Scientist: The target is small ubiquitin-related modifier 1: MSDQEAKPSTEDLGDKKEGEYIKLKVIGQDSSEIHFKVKMTTHLKKLKESYCQRQGVPMNSLRFLFEGQRIADNHTPKELGMEEEDVIEVYQEQTGGHSTV

The starting nanobody, numbered sequentially along its chain, is: QVQLQESGGGLVQPGSSLRLSCAASGFTFDEYAMHWVRQAPGKGPEWVSSIDPGGKYINYATSVKGRFSISRDNPSKTLYLQMNSLRPEDSAVYYCAASEIIILPPTTIGFDYRGQGTQVTVSS

Modelled complex:
């Protein structure tokens, strides 16, 4: 389980159509796919909010991963190196035992 | 402060044309995707069309493709829907909506802003 040297398939993010929307695939635990067209500079909070609203769940109940990395609200596709047809995986948020009541 | 105001609806005969307008204010119009959604009596909302902020990427519902044309004028902050060859089944309240993102399959929820609607009635 020490495959840390796997290189991403390409470094070429010059997709000839700079500034256009890219399509991202968001895959839920039920294998359903919802596709999102976003700008490379869109804060991904909007994607996460839209997905949660469509699924009828609270924003804080899900975590969104890209290539194993958790997507924060202020992340953008550009910052994360996302490309057309990239996949975002959605999981239930883990419940911690350290609540602040 | 955000407002989307639709206009241009009315009562027309089948085969007629109408042009709907949506005047926007209170947000940076040219950074948002814009949408038309319609709702007929006794039915749920139906997505009609979307257009990206730059006006380059446009999608239509199969039921209107070839008859309707979406457009936008960013300097005047106005969205349009040209509706040709109208049919009785096109009768509905038409809403304009705005979002930073586009969701597929098309959705009728999750928009950042939505207007009050304009009535289109196509009757023989």
């Amino acid at each position: 389980m020490s495959d840390q040297e796997a290189k991403p398939s390409t470094e070429d993010l010059g997709d000839k159509k700079e500034g256009e929307y890219i399509k991202l695939k968001v895959i839920g635990q039920d294998s359903s796919e919802i596709h999102f067209k976003v700008k490379m500079t869109t804060h991904l909070k909007k994607l996460k909010e839209s997905y949660c609203q469509r699924q009828g769940v609270p924003m804080n109940s899900l975590r969104f991963l890209f290539e194993g990395q958790r997507i924060a609200d202020n992340h953008t596709p550009k910052e994360l190196g996302m490309e057309e047809e990239d996949v975002i995986e959605v999981y239930q948020e883990q419940t911690g035992g350290h609540s602040t009541v | 402060q955000v407002q989307l105001q639709e206009s241009g609806g009315g009562l027309v005969q089948p085969g007629s044309s109408l042009r709907l307008s949506c005047a926007a204010s209170g947000f940076t119009f040219d950074e948002y995707a814009m949408h038309w959604v319609r709702q007929a009596p006794g039915k749920g909302p139906e997505w009609v069309s979307s257009i990206d902020p730059g006006g380059k990427y446009i999608n239509y519902a199969t039921s209107v493709k070839g008859r309707f044309s979406i457009s936008r004028d960013n300097p005047s902050k106005t969205l349009y829907l040209q509706m040709n060859s109208l049919r009785p089944e096109d009768s509905a309240v038409y809403y304009c909506a705005a979002s930073e993102i586009i969701i597929l399959p098309p959705t009728t929820i999750g928009f950042d802003y939505r207007g009050q609607g304009t009535q289109v009635t196509v009757s023989s």

Colleague: All structures and binding changes here are computed predictions, not measurements.

Scientist: How does the Pro53→Asp variant, in the binder's CDR2, compare with the starting design in affinity?

Colleague: It is predicted to outperform it. Proline rests against target Tyr21; aspartate keeps that contact and adds a salt bridge to target Lys39. The new charge pair probably explains the gain, and this variant becomes the current lead.

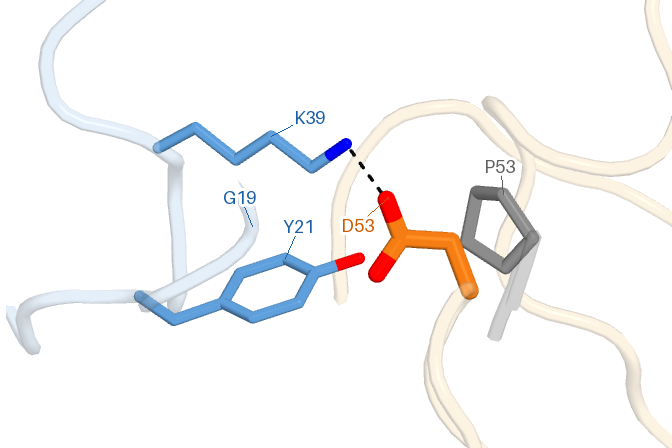
Pro53→Asp, with the old side chain gray, the new one orange, and target Gly19, Tyr21 and Lys39 blue. Throughout, dashed lines are the polar contacts of just the one model drawn; the text follows the consensus of the predictions, so the two can differ.

Scientist: Do Tyr57→Phe in CDR2 and Ile109→Val in CDR3 give better affinity than the current lead has?

Colleague: Yes, better predicted affinity, so both carry forward. Tyrosine only grazes target Lys37, whereas phenylalanine, lacking the hydroxyl, packs against it. The shorter valine gives up isoleucine's contact with target Arg54. The new packing may help, but neither swap is tested alone.

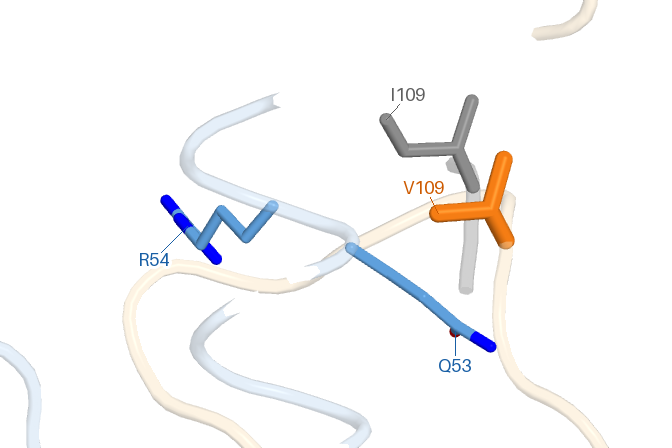
Ile109→Val, shown with target Gln53 and Arg54.

Scientist: How do Phe57→Asp and, in CDR3, Pro105→Tyr alter recognition of the target?

Colleague: Modelled recognition worsens greatly. Aspartate trades packing against target Lys37 for a salt bridge. Tyrosine loses proline's backbone hydrogen bond to target Arg54 and only brushes target Glu33, Ile34 and His35. Binder Leu104 gains contact with target Lys23 and His35, but the gains evidently do not compensate.

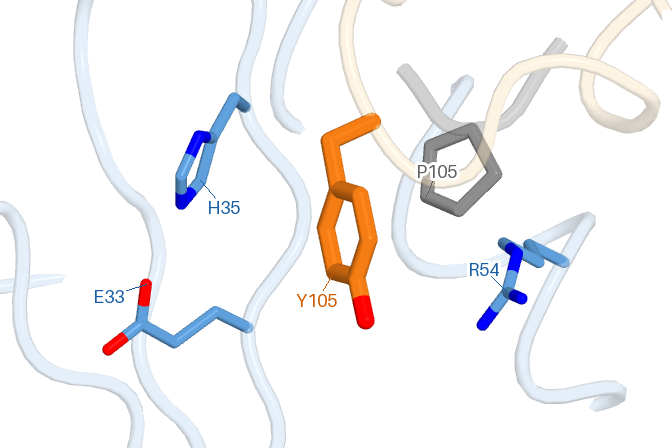
Pro105→Tyr, shown with target Glu33, His35 and Arg54.

Scientist: If the current lead acquires Asp52→Pro in CDR2 and Ile103→Asn in CDR3, which way would binding move?

Colleague: Downward, the prediction says. Position 52 still touches target Tyr21. Isoleucine lies against target Phe36 and Arg54; asparagine keeps the former contact and hydrogen-bonds to target Ser50 and Arg54. However, binder Phe57 and Ile102 both stop packing against target Lys37, which may outweigh the added polar bonds.

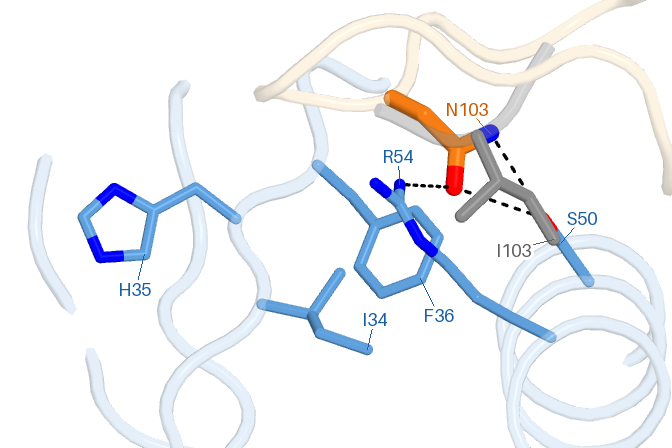
Ile103→Asn, shown with target Phe36, Ser50 and Arg54.

Scientist: How does a variant with Asp52→Lys and the CDR3 swaps Ile102→Asn and Leu104→Phe compare with the current lead?

Colleague: Its predicted affinity falls far short. In the lead, binder Ile102 and Leu104 hydrogen-bond backbone to backbone with target Lys37 and His35, like a neighbouring strand, while binder Asp52 and Ile102 touch target Tyr21. The variant has no reliable placement, so disruption of that pairing is only a guess.

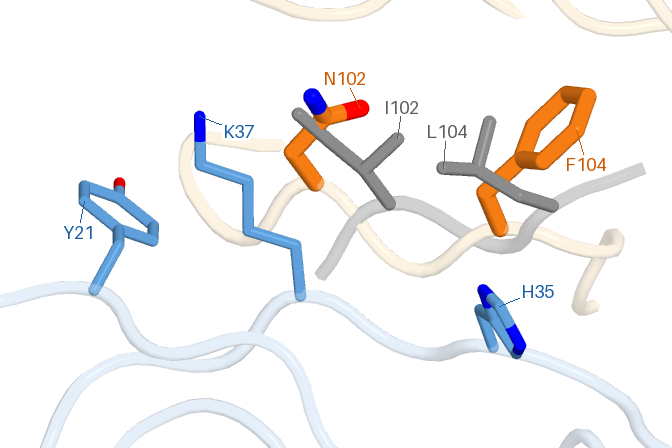
Ile102→Asn and Leu104→Phe, shown with target Tyr21, His35 and Lys37.

Scientist: Do Ile102→Val and Asp112→Pro, both in CDR3, improve affinity?

Colleague: No, computed affinity is much poorer. Valine keeps the backbone bond to target Lys37 but, one carbon smaller, loses the packing against that residue and target Tyr21. Proline removes aspartate's salt bridge to target Lys46. Either loss could matter.

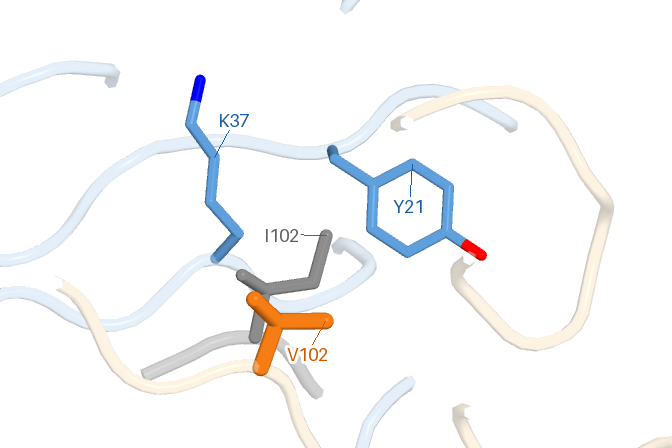
Ile102→Val, shown with target Tyr21 and Lys37.

Scientist: How does Pro105→Arg alone alter recognition?

Colleague: Predicted recognition worsens sharply. Proline's backbone accepts a hydrogen bond from target Arg54, and with arginine no dependable bound arrangement emerges. Since the tyrosine variant also fares badly, I infer that this part of the loop may prefer proline's compact, constrained shape.

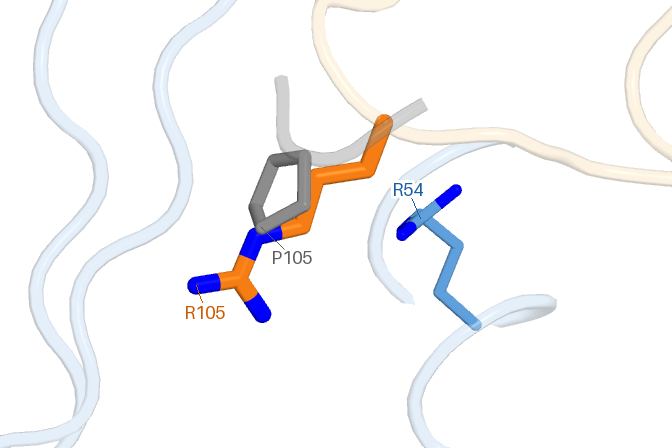
Pro105→Arg, shown with target Arg54.

Scientist: Suppose CDR3 acquires Pro106→Gly, Thr107→Ser and Thr108→Val. Where would binding go?

Colleague: Upward, by prediction, and all three join the current lead. Before and after, positions 106 and 107 only skim target Arg54, and 108 makes no lasting contact. Their neighbours change instead: binder Leu104 gains packing against target Lys23 and His35, and binder Val109 against target Arg54, although binder Pro105 loses its hydrogen bond. The loop may settle into a better fit, for which that bond seems dispensable.

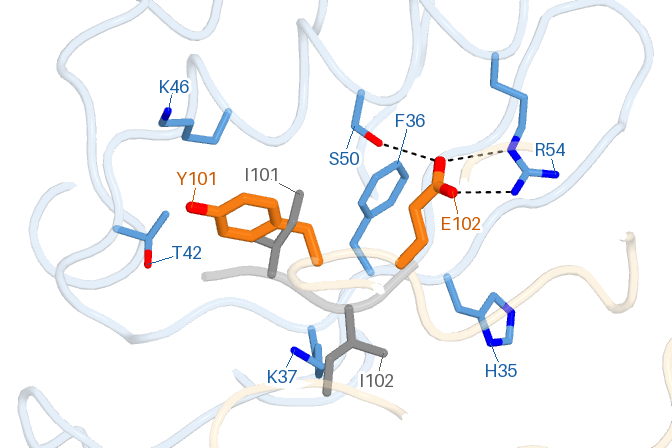
Ile101→Tyr and Ile102→Glu, shown with target Phe36, Lys37 and Lys46.

Scientist: That skips a variant which comes just before those loop swaps. Against the lead as it stands without them, where would Asp52→Phe, Ile101→Tyr and Ile102→Glu move binding?

Colleague: Far downward, by prediction, so none is kept. In CDR3, binder Ile101 nestles against target Phe36, Val38 and Lys46, and binder Ile102 against target Tyr21 and Lys37. A bulky ring and a charge may suit this packing poorly, but the variant cannot be placed with confidence. It is the loop variant with Pro106→Gly, Thr107→Ser and Thr108→Val that goes forward.

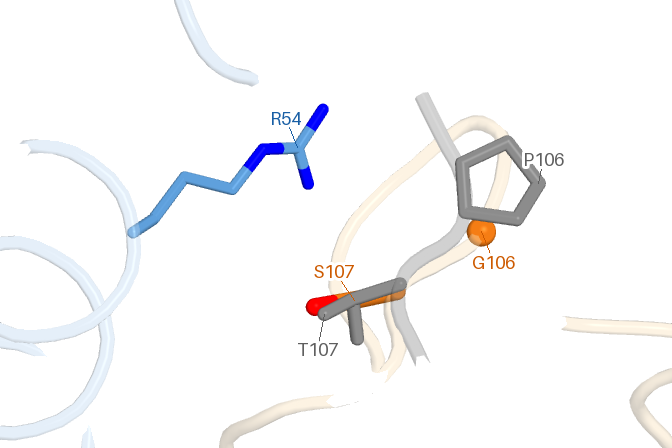
Pro106→Gly and Thr107→Ser, shown with target Arg54.

Scientist: How does Ala33→Arg in CDR1, with Glu100→Tyr and Asp112→Tyr in CDR3, compare with the current lead?

Colleague: It falls well short in predicted affinity. Binder Ala33 and Glu100 make only glancing contacts in the lead, but Asp112 pairs with target Lys46. Removing two acids and adding a base may be unfavorable beside this lysine-rich surface, though the variant's placement is too uncertain to tell.

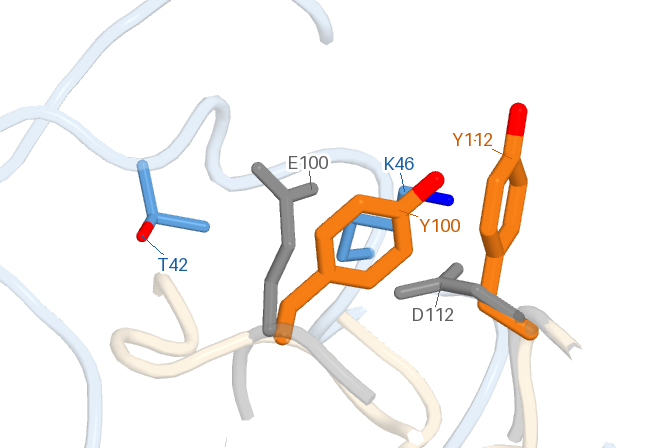
Glu100→Tyr and Asp112→Tyr laid onto the earlier design's pose, with target Thr42 and Lys46.

Scientist: Do Glu100→Arg and Ser107→Gln give better affinity?

Colleague: No, much poorer affinity is expected. Arginine finds no steady partner. Glutamine, unlike serine, reaches target Tyr21 and hydrogen-bonds to the backbone of target Lys37. Meanwhile, the backbones of binder Glu31 and Gly110 lose their bonds to target Lys39 and Gln53, and binder Leu104 leaves target Lys23. This suggests a costly rearrangement.

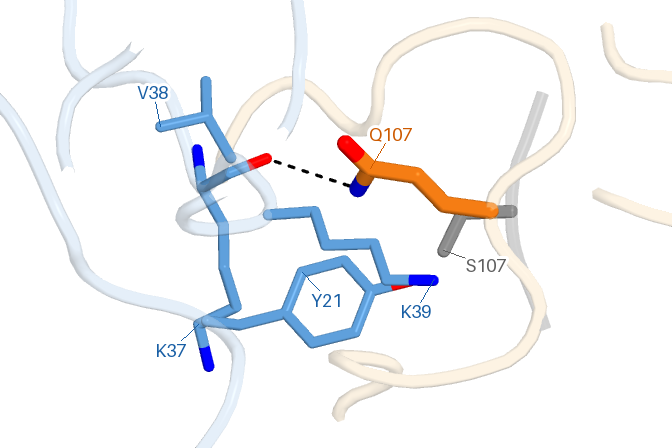
Ser107→Gln, with the old binder laid onto the new pose beside target Tyr21, Lys37, Val38 and Lys39.

Scientist: What do Ile101→Leu and Val109→Asn do to recognition?

Colleague: It worsens greatly in the model. Leucine retains isoleucine's partners and adds target Leu47, while asparagine keeps valine's contact with target Gln53 but loses target Arg54. The contacts do not readily explain so large a drop; altered branching at 101 or polarity at 109 could contribute.

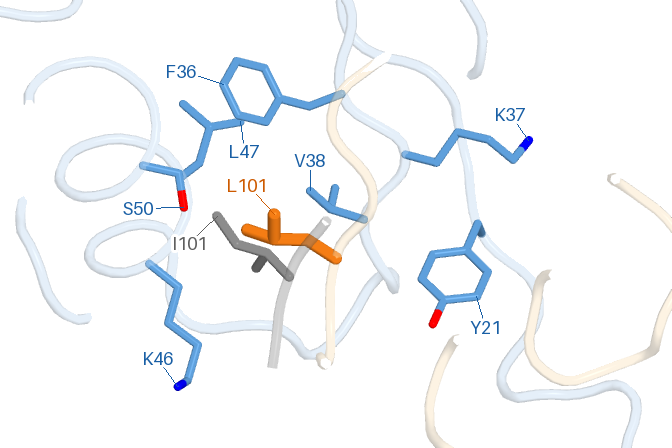
Ile101→Leu, shown with target Phe36, Val38, Lys46 and Leu47.

Scientist: If the current lead takes only Ile102→Asp, which direction would binding move?

Colleague: Steeply downward, according to the prediction. Isoleucine packs against target Tyr21 and Lys37, while the aspartate variant has no trustworthy pose. A nearby lysine does not necessarily call for an acid: its long hydrocarbon stem, together with the tyrosine ring, probably favors a nonpolar partner here.

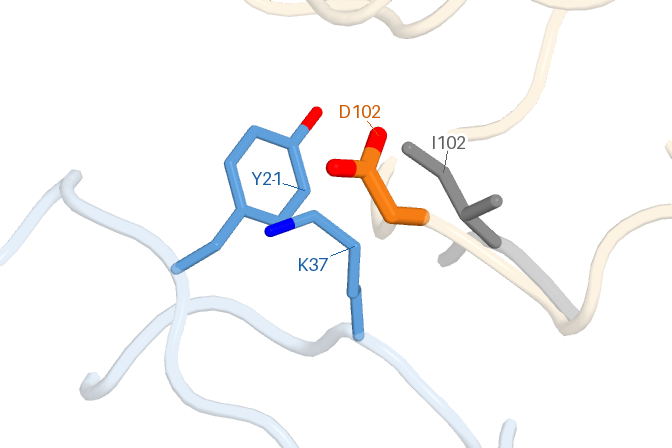
Ile102→Asp laid onto the earlier design's pose, with target Tyr21 and Lys37.

Scientist: How does the variant with Asp52→His, Phe57→Glu and Leu104→Asp compare in affinity?

Colleague: It is predicted to trail the current lead badly. Histidine exchanges contact with target Tyr21 for a hydrogen bond to target Glu18, and glutamate replaces packing against target Lys37 with a salt bridge. Aspartate holds target His35 but loses leucine's contacts with target Lys23 and Lys37. Binder Ile102 also stops packing against that last lysine. As with the Phe57→Asp variant, charge pairing seems a poor substitute, though neither acid is tested alone.

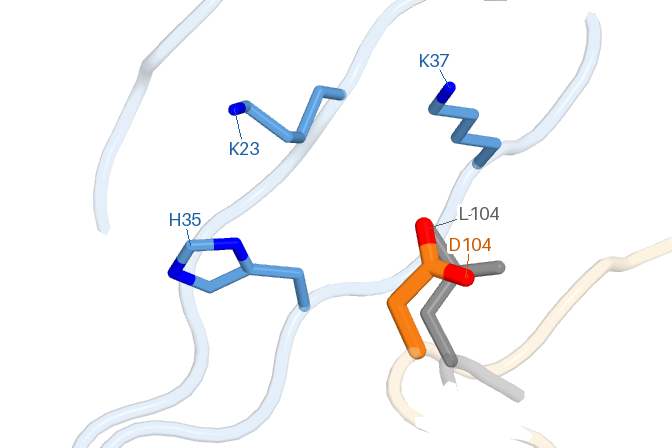
Leu104→Asp, shown with target Lys23, His35 and Lys37.

Scientist: Is affinity better with Asp53→Glu and Val109→Gly?

Colleague: No, modelled affinity is far poorer. Glutamate hydrogen-bonds to target Tyr21 but loses the salt bridge to target Lys39, suggesting that length matters as well as charge. Glycine gives up valine's packing against target Gln53 and Arg54, and binder Ile102 loses target Tyr21. The two swaps' effects cannot be separated.

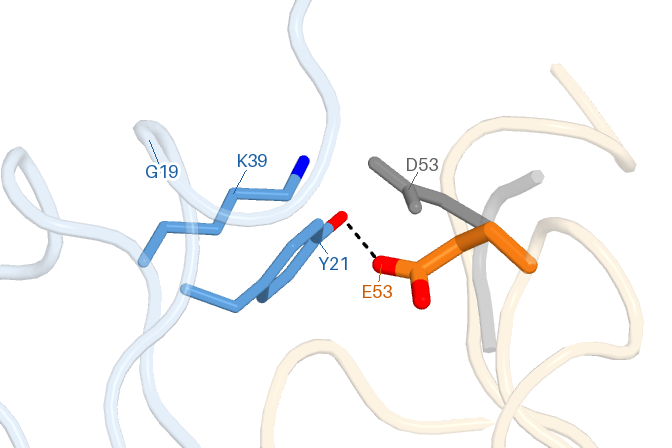
Asp53→Glu, shown with target Gly19, Tyr21 and Lys39.

Scientist: How do Asp52→Leu, Ile102→Tyr and, also in CDR3, Gly110→Gln change recognition?

Colleague: Predicted recognition becomes much worse. Leucine still touches target Tyr21, but position 102 loses that contact while keeping target Lys37. Glutamine lacks glycine's backbone hydrogen bond to target Gln53, and binder Val109 leaves that residue too. The binder shifts on the target, perhaps to accommodate the larger side chains.

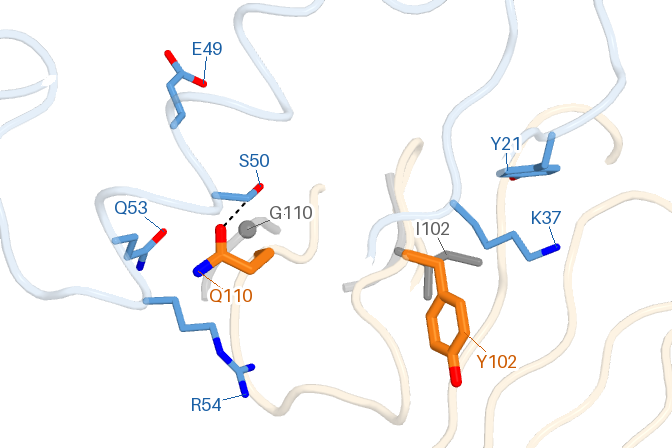
Ile102→Tyr and Gly110→Gln, shown with target Tyr21, Lys37, Ser50 and Gln53.

Scientist: Where would binding move if Ile102→Tyr came with Gly106→Trp instead?

Colleague: A long way downward, the model predicts. Tyrosine again retains target Lys37 without packing against target Tyr21. Tryptophan, like glycine, hardly meets target Arg54. Despite some new contacts elsewhere, binder Leu104 loses target Lys23 and Lys37, and binder Val109 loses target Gln53. The added bulk may distort the loop.

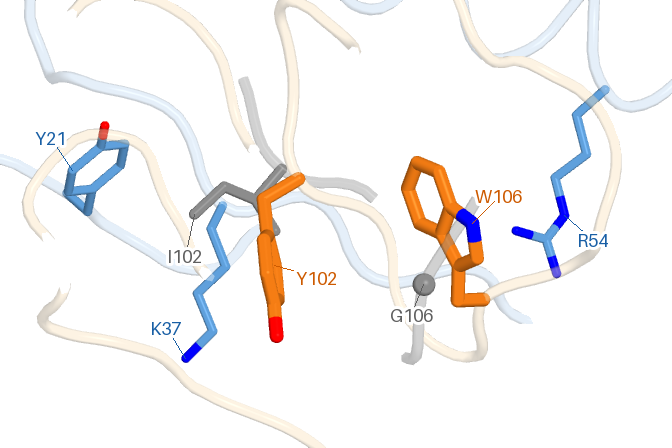
Ile102→Tyr and Gly106→Trp, shown with target Tyr21, Lys37 and Arg54.

Scientist: How does Glu31→Thr in CDR1, together with Asp53→Asn, compare with the current lead?

Colleague: It falls short in computed affinity. Threonine preserves the backbone hydrogen bond to target Lys39. Asparagine still rests against target Tyr21 but, being neutral, cannot form aspartate's salt bridge to that lysine. This is the likelier cause, consistent with the proline and glutamate versions, although an effect from position 31 remains possible.

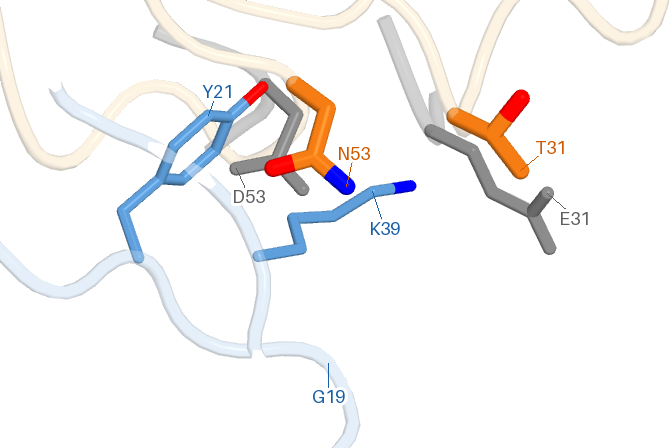
Asp53→Asn and Glu31→Thr, shown with target Gly19, Tyr21 and Lys39.

Scientist: Which design is best overall?

Colleague: The one carrying Pro53→Asp, Tyr57→Phe, Pro106→Gly, Thr107→Ser, Thr108→Val and Ile109→Val. It is predicted to bind far better than the start, with a confidently modelled interface. Its sequence is: QVQLQESGGGLVQPGSSLRLSCAASGFTFDEYAMHWVRQAPGKGPEWVSSIDDGGKFINYATSVKGRFSISRDNPSKTLYLQMNSLRPEDSAVYYCAASEIIILPGSVVGFDYRGQGTQVTVSS

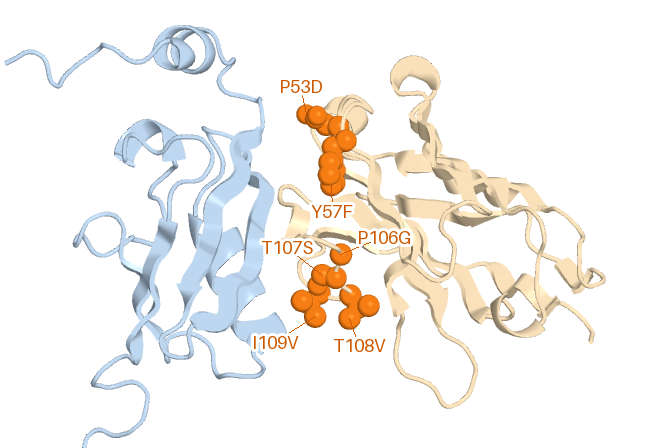
The whole final complex, with the target pale blue, the binder pale orange and side chains that differ from the start as orange spheres.

Scientist: What does this target want from a binder?

Colleague: The predictions favor a CDR3 that pairs its backbone with target His35 and Lys37 and presents aliphatic side chains. Binder Ile101 meets target Phe36, Val38 and Lys46; Ile102 meets target Tyr21 and Lys37; Ile103 meets target Phe36; and Leu104 meets target Lys23, His35 and Lys37. The favored loop continues with Pro105 and small residues, then brings Val109 and Gly110 against the target helix around Gln53.

Around that core, they favor aspartates at binder 53 and 112 for target Lys39 and Lys46, with binder Asp52 against target Tyr21 and binder Phe57 against target Lys37.

The clearest things to avoid are aspartate at binder 102 and arginine at 105, each tested alone. Combined swaps also argue against polar or bulky replacements at 101 to 104, losing either salt bridge, and trading the packing around target Lys37 for charge pairs.